Student: Which surface of the target, a Sel1 repeat family protein from Motilimonas pumila, does this minibinder cover?

Tutor: A mostly helical face where tryptophans and aliphatic side chains lie among charged ones. All structures here are computed, and so is every verdict on whether binding rises, falls or holds.

Student: The target sequence is: MKPIYIKAMLRHWSPLVILATLLFSTAVNATVKQGLEWAQQGEWWEAEPYFLAEANKGDPEAMFWLAKTHMRMGGEKIFGLGYLMLQSAELGYPWAMMELVDGPETYCSFFRLPCDDEWYDKAIEKW

The starting binder is: MSLFEKLKKIFPDQKIDKEELKKGKNFEFLFDGPGLEKLIELIQNHTKEDFLKYVEIKKEYLKQ

Co-folded model of the target and the binder:
């Protein structure tokens, strides 16, 4: 009974696991490229899901663009996601590093994040 | 070469207001419309030469 029951459970769950994996892969395959096509048209609300999907996957480029997208969308999104730029930079994305250098009205100054001119050298090194 | 001229080379199609730039506005004020499109293009071209130019221009802009 136990071996038969286990096999039956695996058979019933296998299609659901495969479907969930495919759905997850489809959501994960939403690309920064598609988000950028929307952003280039000024359609920030349409762009956000693509950047969010890749950012949740740990993609530092997507985190960079998600932060930029939320800056355009405004409201509470500006304050709730300000540290995404720092996270992107810490994961090695050179364009995010350039947003955290010291100076007036920089991204880090605006969002009250740590500013550090060491990011200049780190950004060049990562290329 | 002035900061304005350097930015014009990176963003040749962007209208850059010299007086707004001189007021010490941050580099990101160029993100409205065509400035963002040029930043996206620059990133997507993915060349070290373009990145190094961006770094130098940003350094000079922030020193103002």
């Amino acid at each position: 009974m136990k071996p038969i029951y286990i096999k039956a459970m695996l058979r019933h769950w296998s299609p659901l696991v495969i479907l969930a994996t495919l759905l997850f892969s489809t959501a994960v395959n939403a690309t920064v490229k598609q988000g950028l096509e929307w952003a280039q048209q000024g359609e920030w609300w349409e762009a956000e899901p693509y950047f969010l999907a890749e950012a949740n996957k740990g993609d530092p480029e997507a985190m960079f663009w998600l932060a930029k997208t939320h800056m355009r969308m405004g409201g509470e999104k500006i304050f709730g996601l300000g540290y995404l730029m720092l996270q992107s930079a810490e994961l090695g994305y050179p364009w995010a590093m350039m947003e955290l250098v010291d100076g007036p009205e920089t991204y880090c100054s605006f969002f009250r994040l740590p500013c550090d001119d060491e990011w200049y050298d780190k950004a060049i090194e990562k290329w | 070469m002035s900061l304005f001229e350097k930015l014009k080379k990176i963003f040749p199609d962007q209208k850059i207001d010299k007086e707004e730039l001189k007021k010490g506005k941050n580099f990101e004020f160029l993100f409205d419309g065509p400035g963002l499109e040029k930043l996206i293009e620059l990133i997507q071209n993915h060349t070290k030469e373009d990145f190094l130019k961006y770094v130098e221009i940003k350094k000079e802009y922030l020193k103002q």

Each step alters the best binder so far, the reference. What does I43P/K48M/K59Q do?

Tutor: It brings a large predicted loss, with no reliable pose. Originally the binder's I43, in helix 4, rests on target F64, W65 and W95, while its K48 and K59, in helix 5, meet target W127 and Y120. Proline may disrupt helix 4, though the replacements aren't separated.

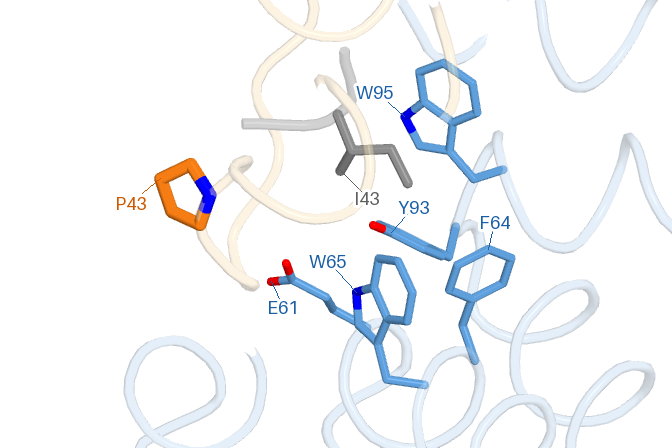
I43P on the earlier pose near target F64, W65 and W95, with the old side chain gray, the new orange and target residues blue. Dashes in these pictures mark polar contacts in a single prediction; the text counts only contacts that most of the models share.

Student: And F31M/T47G/L62P?

Tutor: Computed binding goes down sharply, and placement is uncertain. Binder F31 only grazes target K68 and M71, T47 grazes target W127, and L62 lies against target T106. Such modest contacts explain little; glycine in a loop and proline in helix 5 might unsettle the backbone.

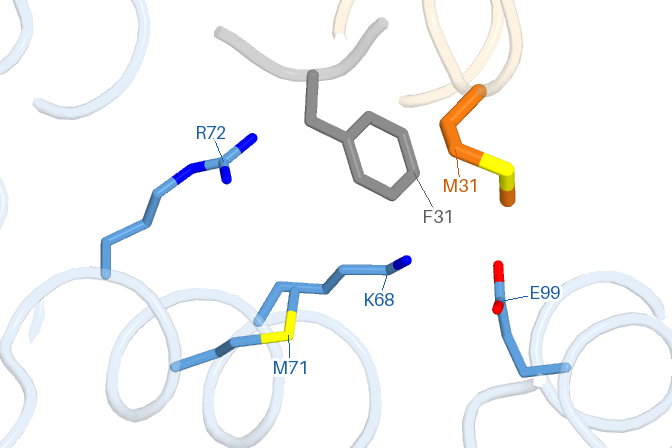
F31M on the earlier pose, near target K68 and M71.

Student: What about K38R/Q44L/H46M?

Tutor: It is far superior by the score and becomes the reference. In helix 4, L44 settles against target L36, which glutamine only brushed. In the following loop, M46 reaches target W95 as well as the W127 that histidine touched. Both plausibly suit these greasy surfaces, while position 38 has no lasting contact either way.

The pose also shifts: binder E37 gains contact with target G42 and a hydrogen bond to W44, though binder L39 leaves target W95. No single replacement can take the credit.

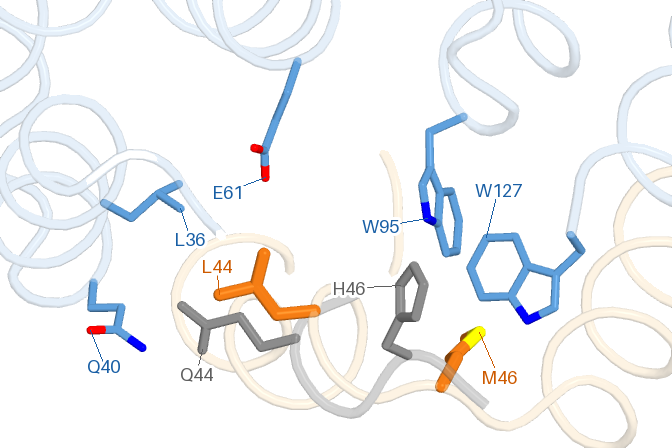
H46M and Q44L with target L36, W95 and W127.

Student: How does E28H/L39I/I43L compare?

Tutor: It is a predicted gain, so these replacements carry forward too. Binder E28, in helix 3, sat near target E105; histidine makes no steady contact but may relieve that repulsion. L43 keeps isoleucine's packing on target W65 and W95 and adds a backbone hydrogen bond to W95. Position 39 stays off the target.

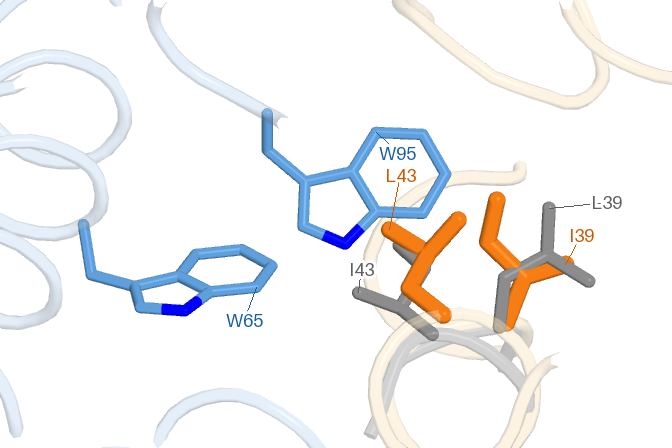
I43L and L39I with target W65 and W95.

Student: What happens with E37Y/L43R/K48Q?

Tutor: This is predicted to be strongly deleterious, and no dependable pose emerges. In the reference, binder E37 forms a salt bridge with target R72, and K48 hydrogen-bonds to the backbone of target I124. Tyrosine gives up that negative charge, while R43 would put a charge against the target's tryptophans, probably at a cost.

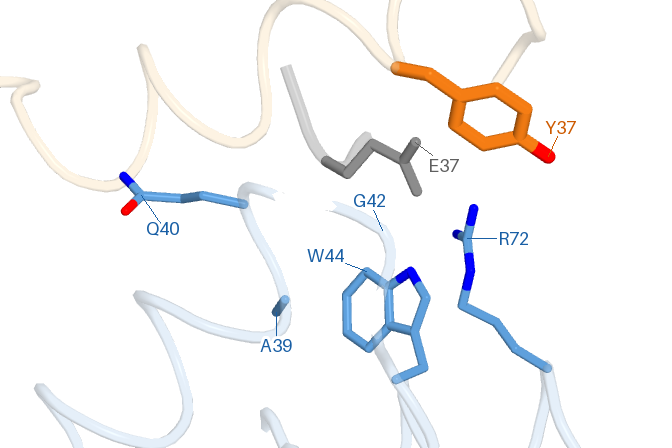
E37Y on the earlier pose, near target W44 and R72.

Student: And L36N/I40L/E41R, all in helix 4?

Tutor: It is far inferior by the score. The binder's L36 covered target W44 and W65, whereas polar asparagine holds neither. Its I40 touched target L36, A39, Q40 and W65, but leucine keeps only W65. R41 lacks glutamate's hydrogen bond to target Q40. The pose shifts, perhaps because this helix has less to grip with.

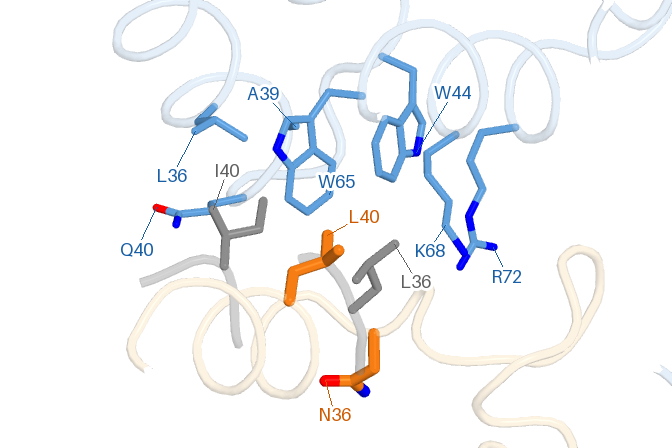
I40L and L36N with target L36, A39, Q40, W44 and W65.

Student: What comes of M46I/Y54W/K59W?

Tutor: A large predicted loss. I46 still touches target W95 and W127, but methionine's backbone hydrogen bond to W127 disappears, as do those involving binder L43, T47 and K48. In helix 5, W54 keeps target W95 but loses tyrosine's contact with M98. W59 spreads from target Y120 onto V101 and D117, apparently without compensating.

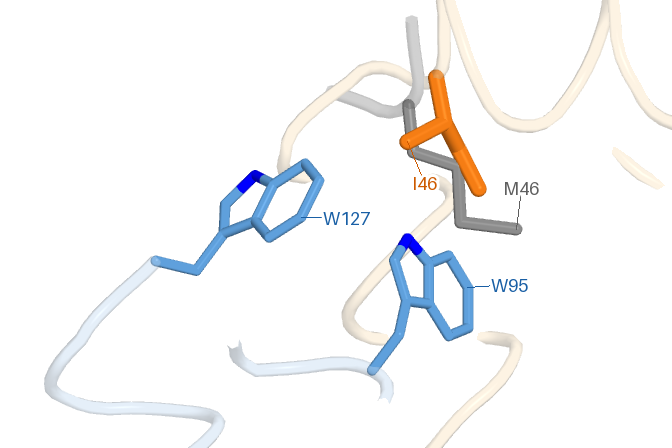
M46I beside target W95 and W127.

Student: How about L52Y/Y54F/L62T?

Tutor: Computed binding goes down. Binder positions 52 and 54 keep their target partners, I124 for the first and W95 and M98 for the second. T62 trades leucine's packing on target T106 for G103 and a hydrogen bond to Y120. Binder T47 and K48 lose their hydrogen bonds to the target, which may outweigh the new contacts.

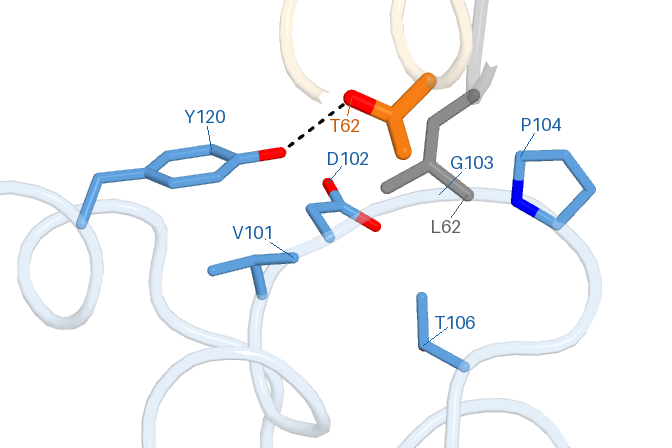
L62T with target G103, T106 and Y120.

Student: Where does E37L/L44F/F51W land?

Tutor: Far below the reference by the score, in a shifted pose. L37 loses glutamate's links to target G42, W44 and R72, and F44 leaves target L36, merely skimming E61. Binder F51, in helix 5, nestled among target W95, M98, A123, I124 and W127. Tryptophan exchanges I124 for P94 and hydrogen-bonds to the A123 backbone, so the clearer damage seems to lie along helix 4.

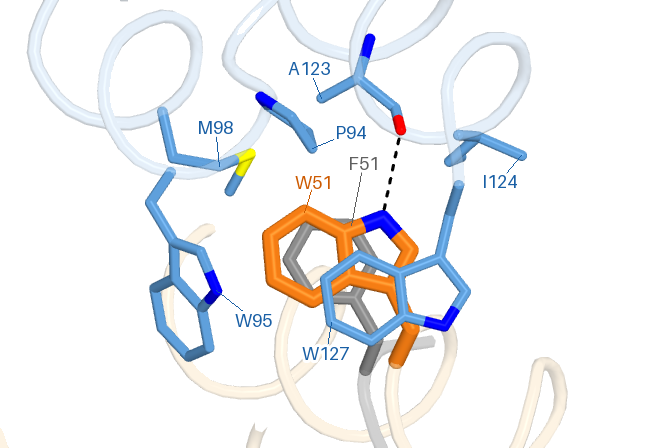
F51W with target P94, W95, M98, A123, I124 and W127.

Student: What does K48V/F51E/V55L give?

Tutor: A large predicted loss and a different pose. V48 moves from target I124 and W127 to the patch around Q40 and W65. E51 abandons phenylalanine's hydrophobic site and pairs with target K68 and R72. Position 55 retains target M98 but exchanges Y120 and I124 for F64, W95 and E99. A charge at 51 likely fits the original site poorly.

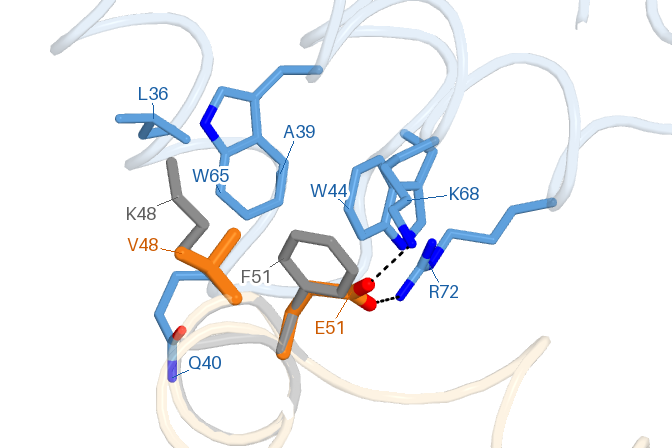
F51E and K48V near target Q40, W65, K68 and R72, with the old binder laid onto the new pose.

Student: And E37A/L44A/F51T?

Tutor: Computed binding falls steeply, with no trustworthy placement. All three side chains shrink, presumably sacrificing the salt bridge to target R72, the cover over target L36 and the ring contact with target W95 and M98.

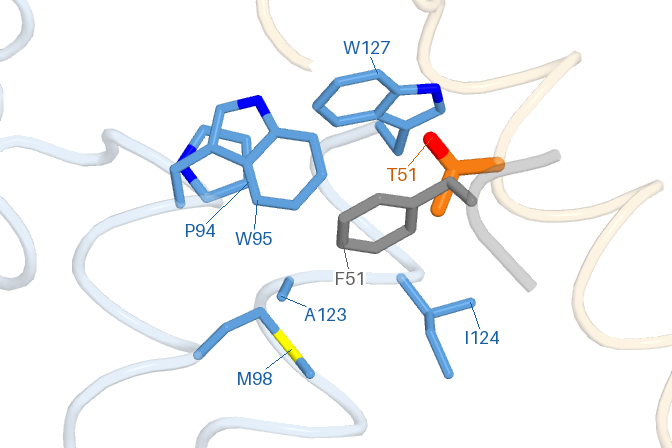
F51T on the earlier pose, near target W95, M98 and W127.

Student: How does T47Y/Y54F/K58F fare?

Tutor: It is predicted to be highly deleterious, and the pose is unresolved. In the reference, binder T47 bonds through its backbone to target W127, and Y54 leans on target W95 and M98. K58, in helix 5, hydrogen-bonds to the target's M98 backbone and pairs with E99. Phenylalanine's side chain can do neither, which may contribute.

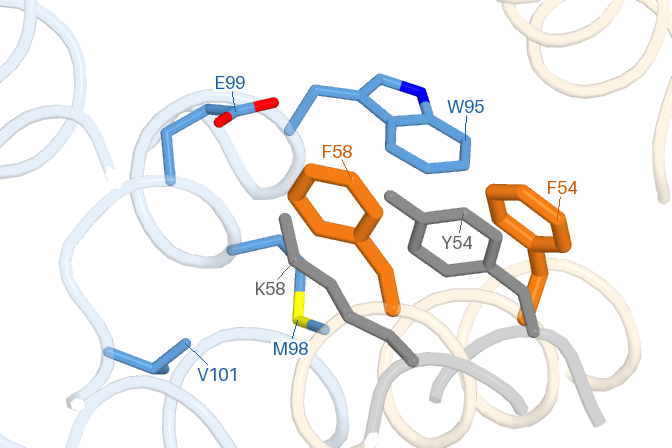
K58F and Y54F on the earlier pose, near target W95, M98 and E99.

Student: What about G33F/L43S/K58Y?

Tutor: It is much inferior by the score, and the binder shifts. Its loop residue G33 hardly touched target R72, whereas F33 reaches target A39, W44, W65 and K68. However, S43 loses target W65, touching W95 and W127, and Y58 lies on target M98 and Y120 without lysine's polar bonds. Binder L36 also leaves target W44, so the added ring may displace useful contacts.

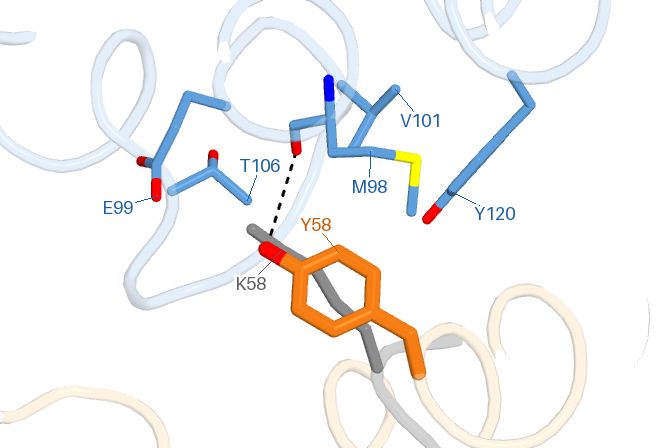
K58Y with target M98, E99 and Y120.

Student: And E37D/K48E/Y54M?

Tutor: This is a predicted loss. D37 preserves the bonds to target W44 and R72, but the shorter acid loses the packing on G42 and W44. E48 keeps target W127 yet loses I124, as a carboxylate cannot donate lysine's hydrogen bond. M54 holds target W95 without M98. Any of these could matter.

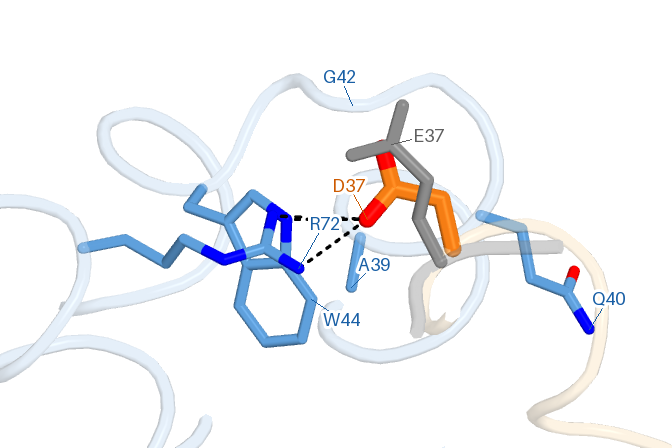
E37D with target G42, W44 and R72.

Student: What follows from L36F/Y54W/L62R?

Tutor: Computed binding goes down. F36 adds target K68 to W44 and W65, and R62 leaves target T106 for a hydrogen bond to the D102 backbone and a salt bridge with D117. But W54 again misses target M98, binder K58 loses its bonds to target M98 and E99, and binder E37 its hydrogen bond to target W44. The bulkier residues may disturb their neighbours.

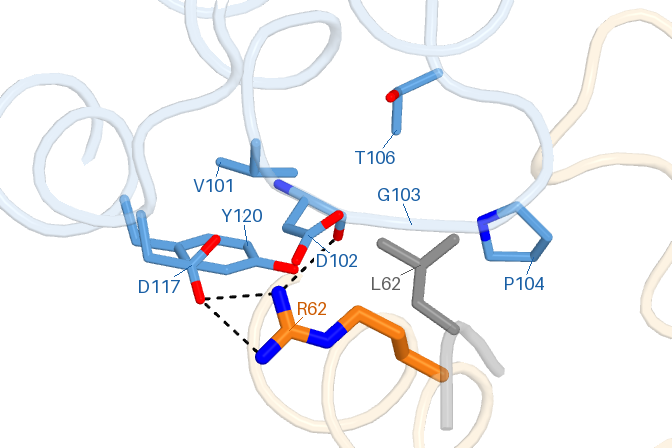
L62R with target D102, T106 and D117.

Student: How about E37K/F51N/L52F?

Tutor: The predicted loss is large, with no convincing pose. K37 would face target R72 with a like charge, and N51 would offer a small polar group to a hydrophobic site. The effect of enlarging binder L52 against target I124 can't be separated from these.

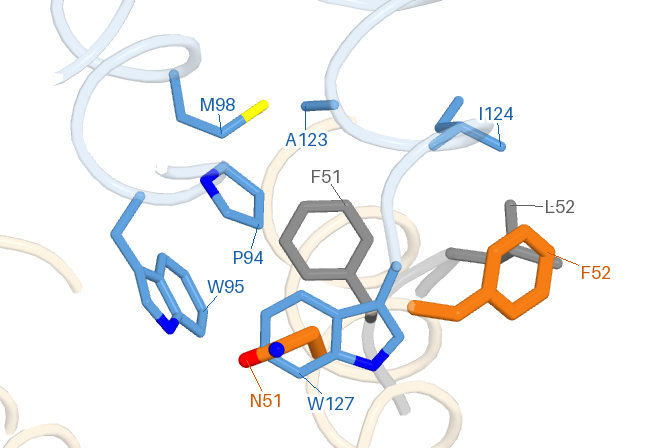
F51N and L52F on the earlier pose, near target W95, M98 and I124.

Student: And L36G/E37N/L43S?

Tutor: It is far inferior by the score. G36 has no side chain to cover target W44 and W65. N37 touches target Q40 instead of W44 and R72, and S43 retains only its packing on target W95. Binder L44 also loses target L36, suggesting that helix 4 loosens along its length.

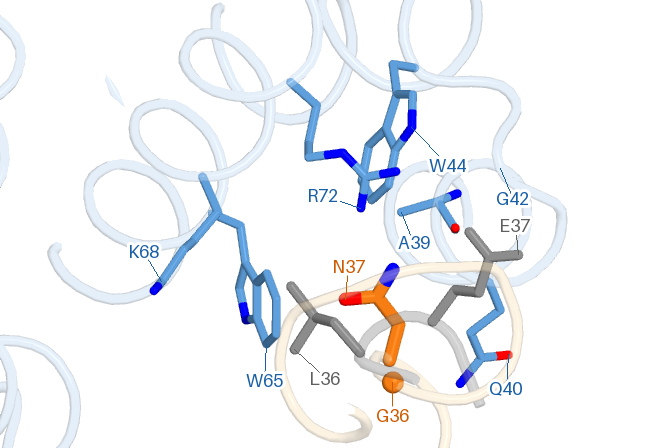
E37N and L36G with target Q40, W44, W65 and R72.

Student: What does T47Y/K48I/F51S do?

Tutor: Computed binding drops heavily, and no pose is well supported. All three binder positions contact target W127 in the reference. Isoleucine cannot supply lysine's bond to target I124, and serine probably leaves phenylalanine's site unfilled.

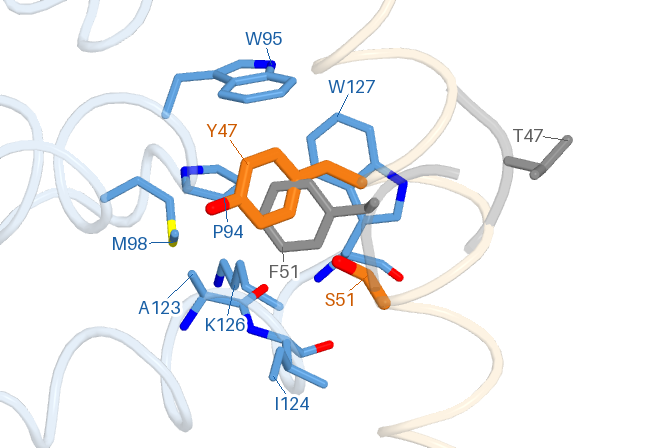
F51S and T47Y on the earlier pose, near target W95, I124 and W127.

Student: Which design is best overall?

Tutor: The one combining K38R/Q44L/H46M with E28H/L39I/I43L. It is far superior to the start by the score, with a confidently modelled interface.

Its sequence is: MSLFEKLKKIFPDQKIDKEELKKGKNFHFLFDGPGLERIIELLLNMTKEDFLKYVEIKKEYLKQ

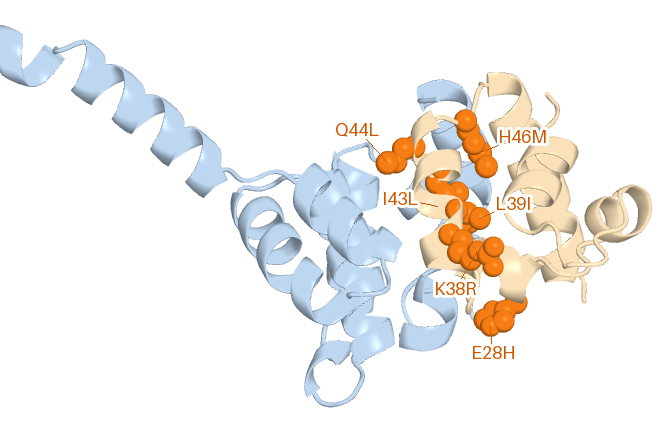
The final complex, with the target pale blue, the binder pale orange and side chains changed from the start as orange spheres.

Student: So what does this target want from a binder?

Tutor: The replacements come in groups, so individual preferences are inferences. The predictions favor aliphatic binder residues L36, I40, L43 and L44 across the target's L36, W44, W65 and W95. They favor flexible M46 against target W95 and W127, and binder F51, Y54 and V55 around target M98. At the edges, they favor binder acids D32 and E37 facing target K68 and R72, and binder lysines 48 and 58 reaching the target's I124 backbone and E99.

They disfavor helical prolines, small or polar residues at binder positions 36, 43 and 51, losing the acid at 37, and added bulk that wins new contacts while established hydrogen bonds disappear.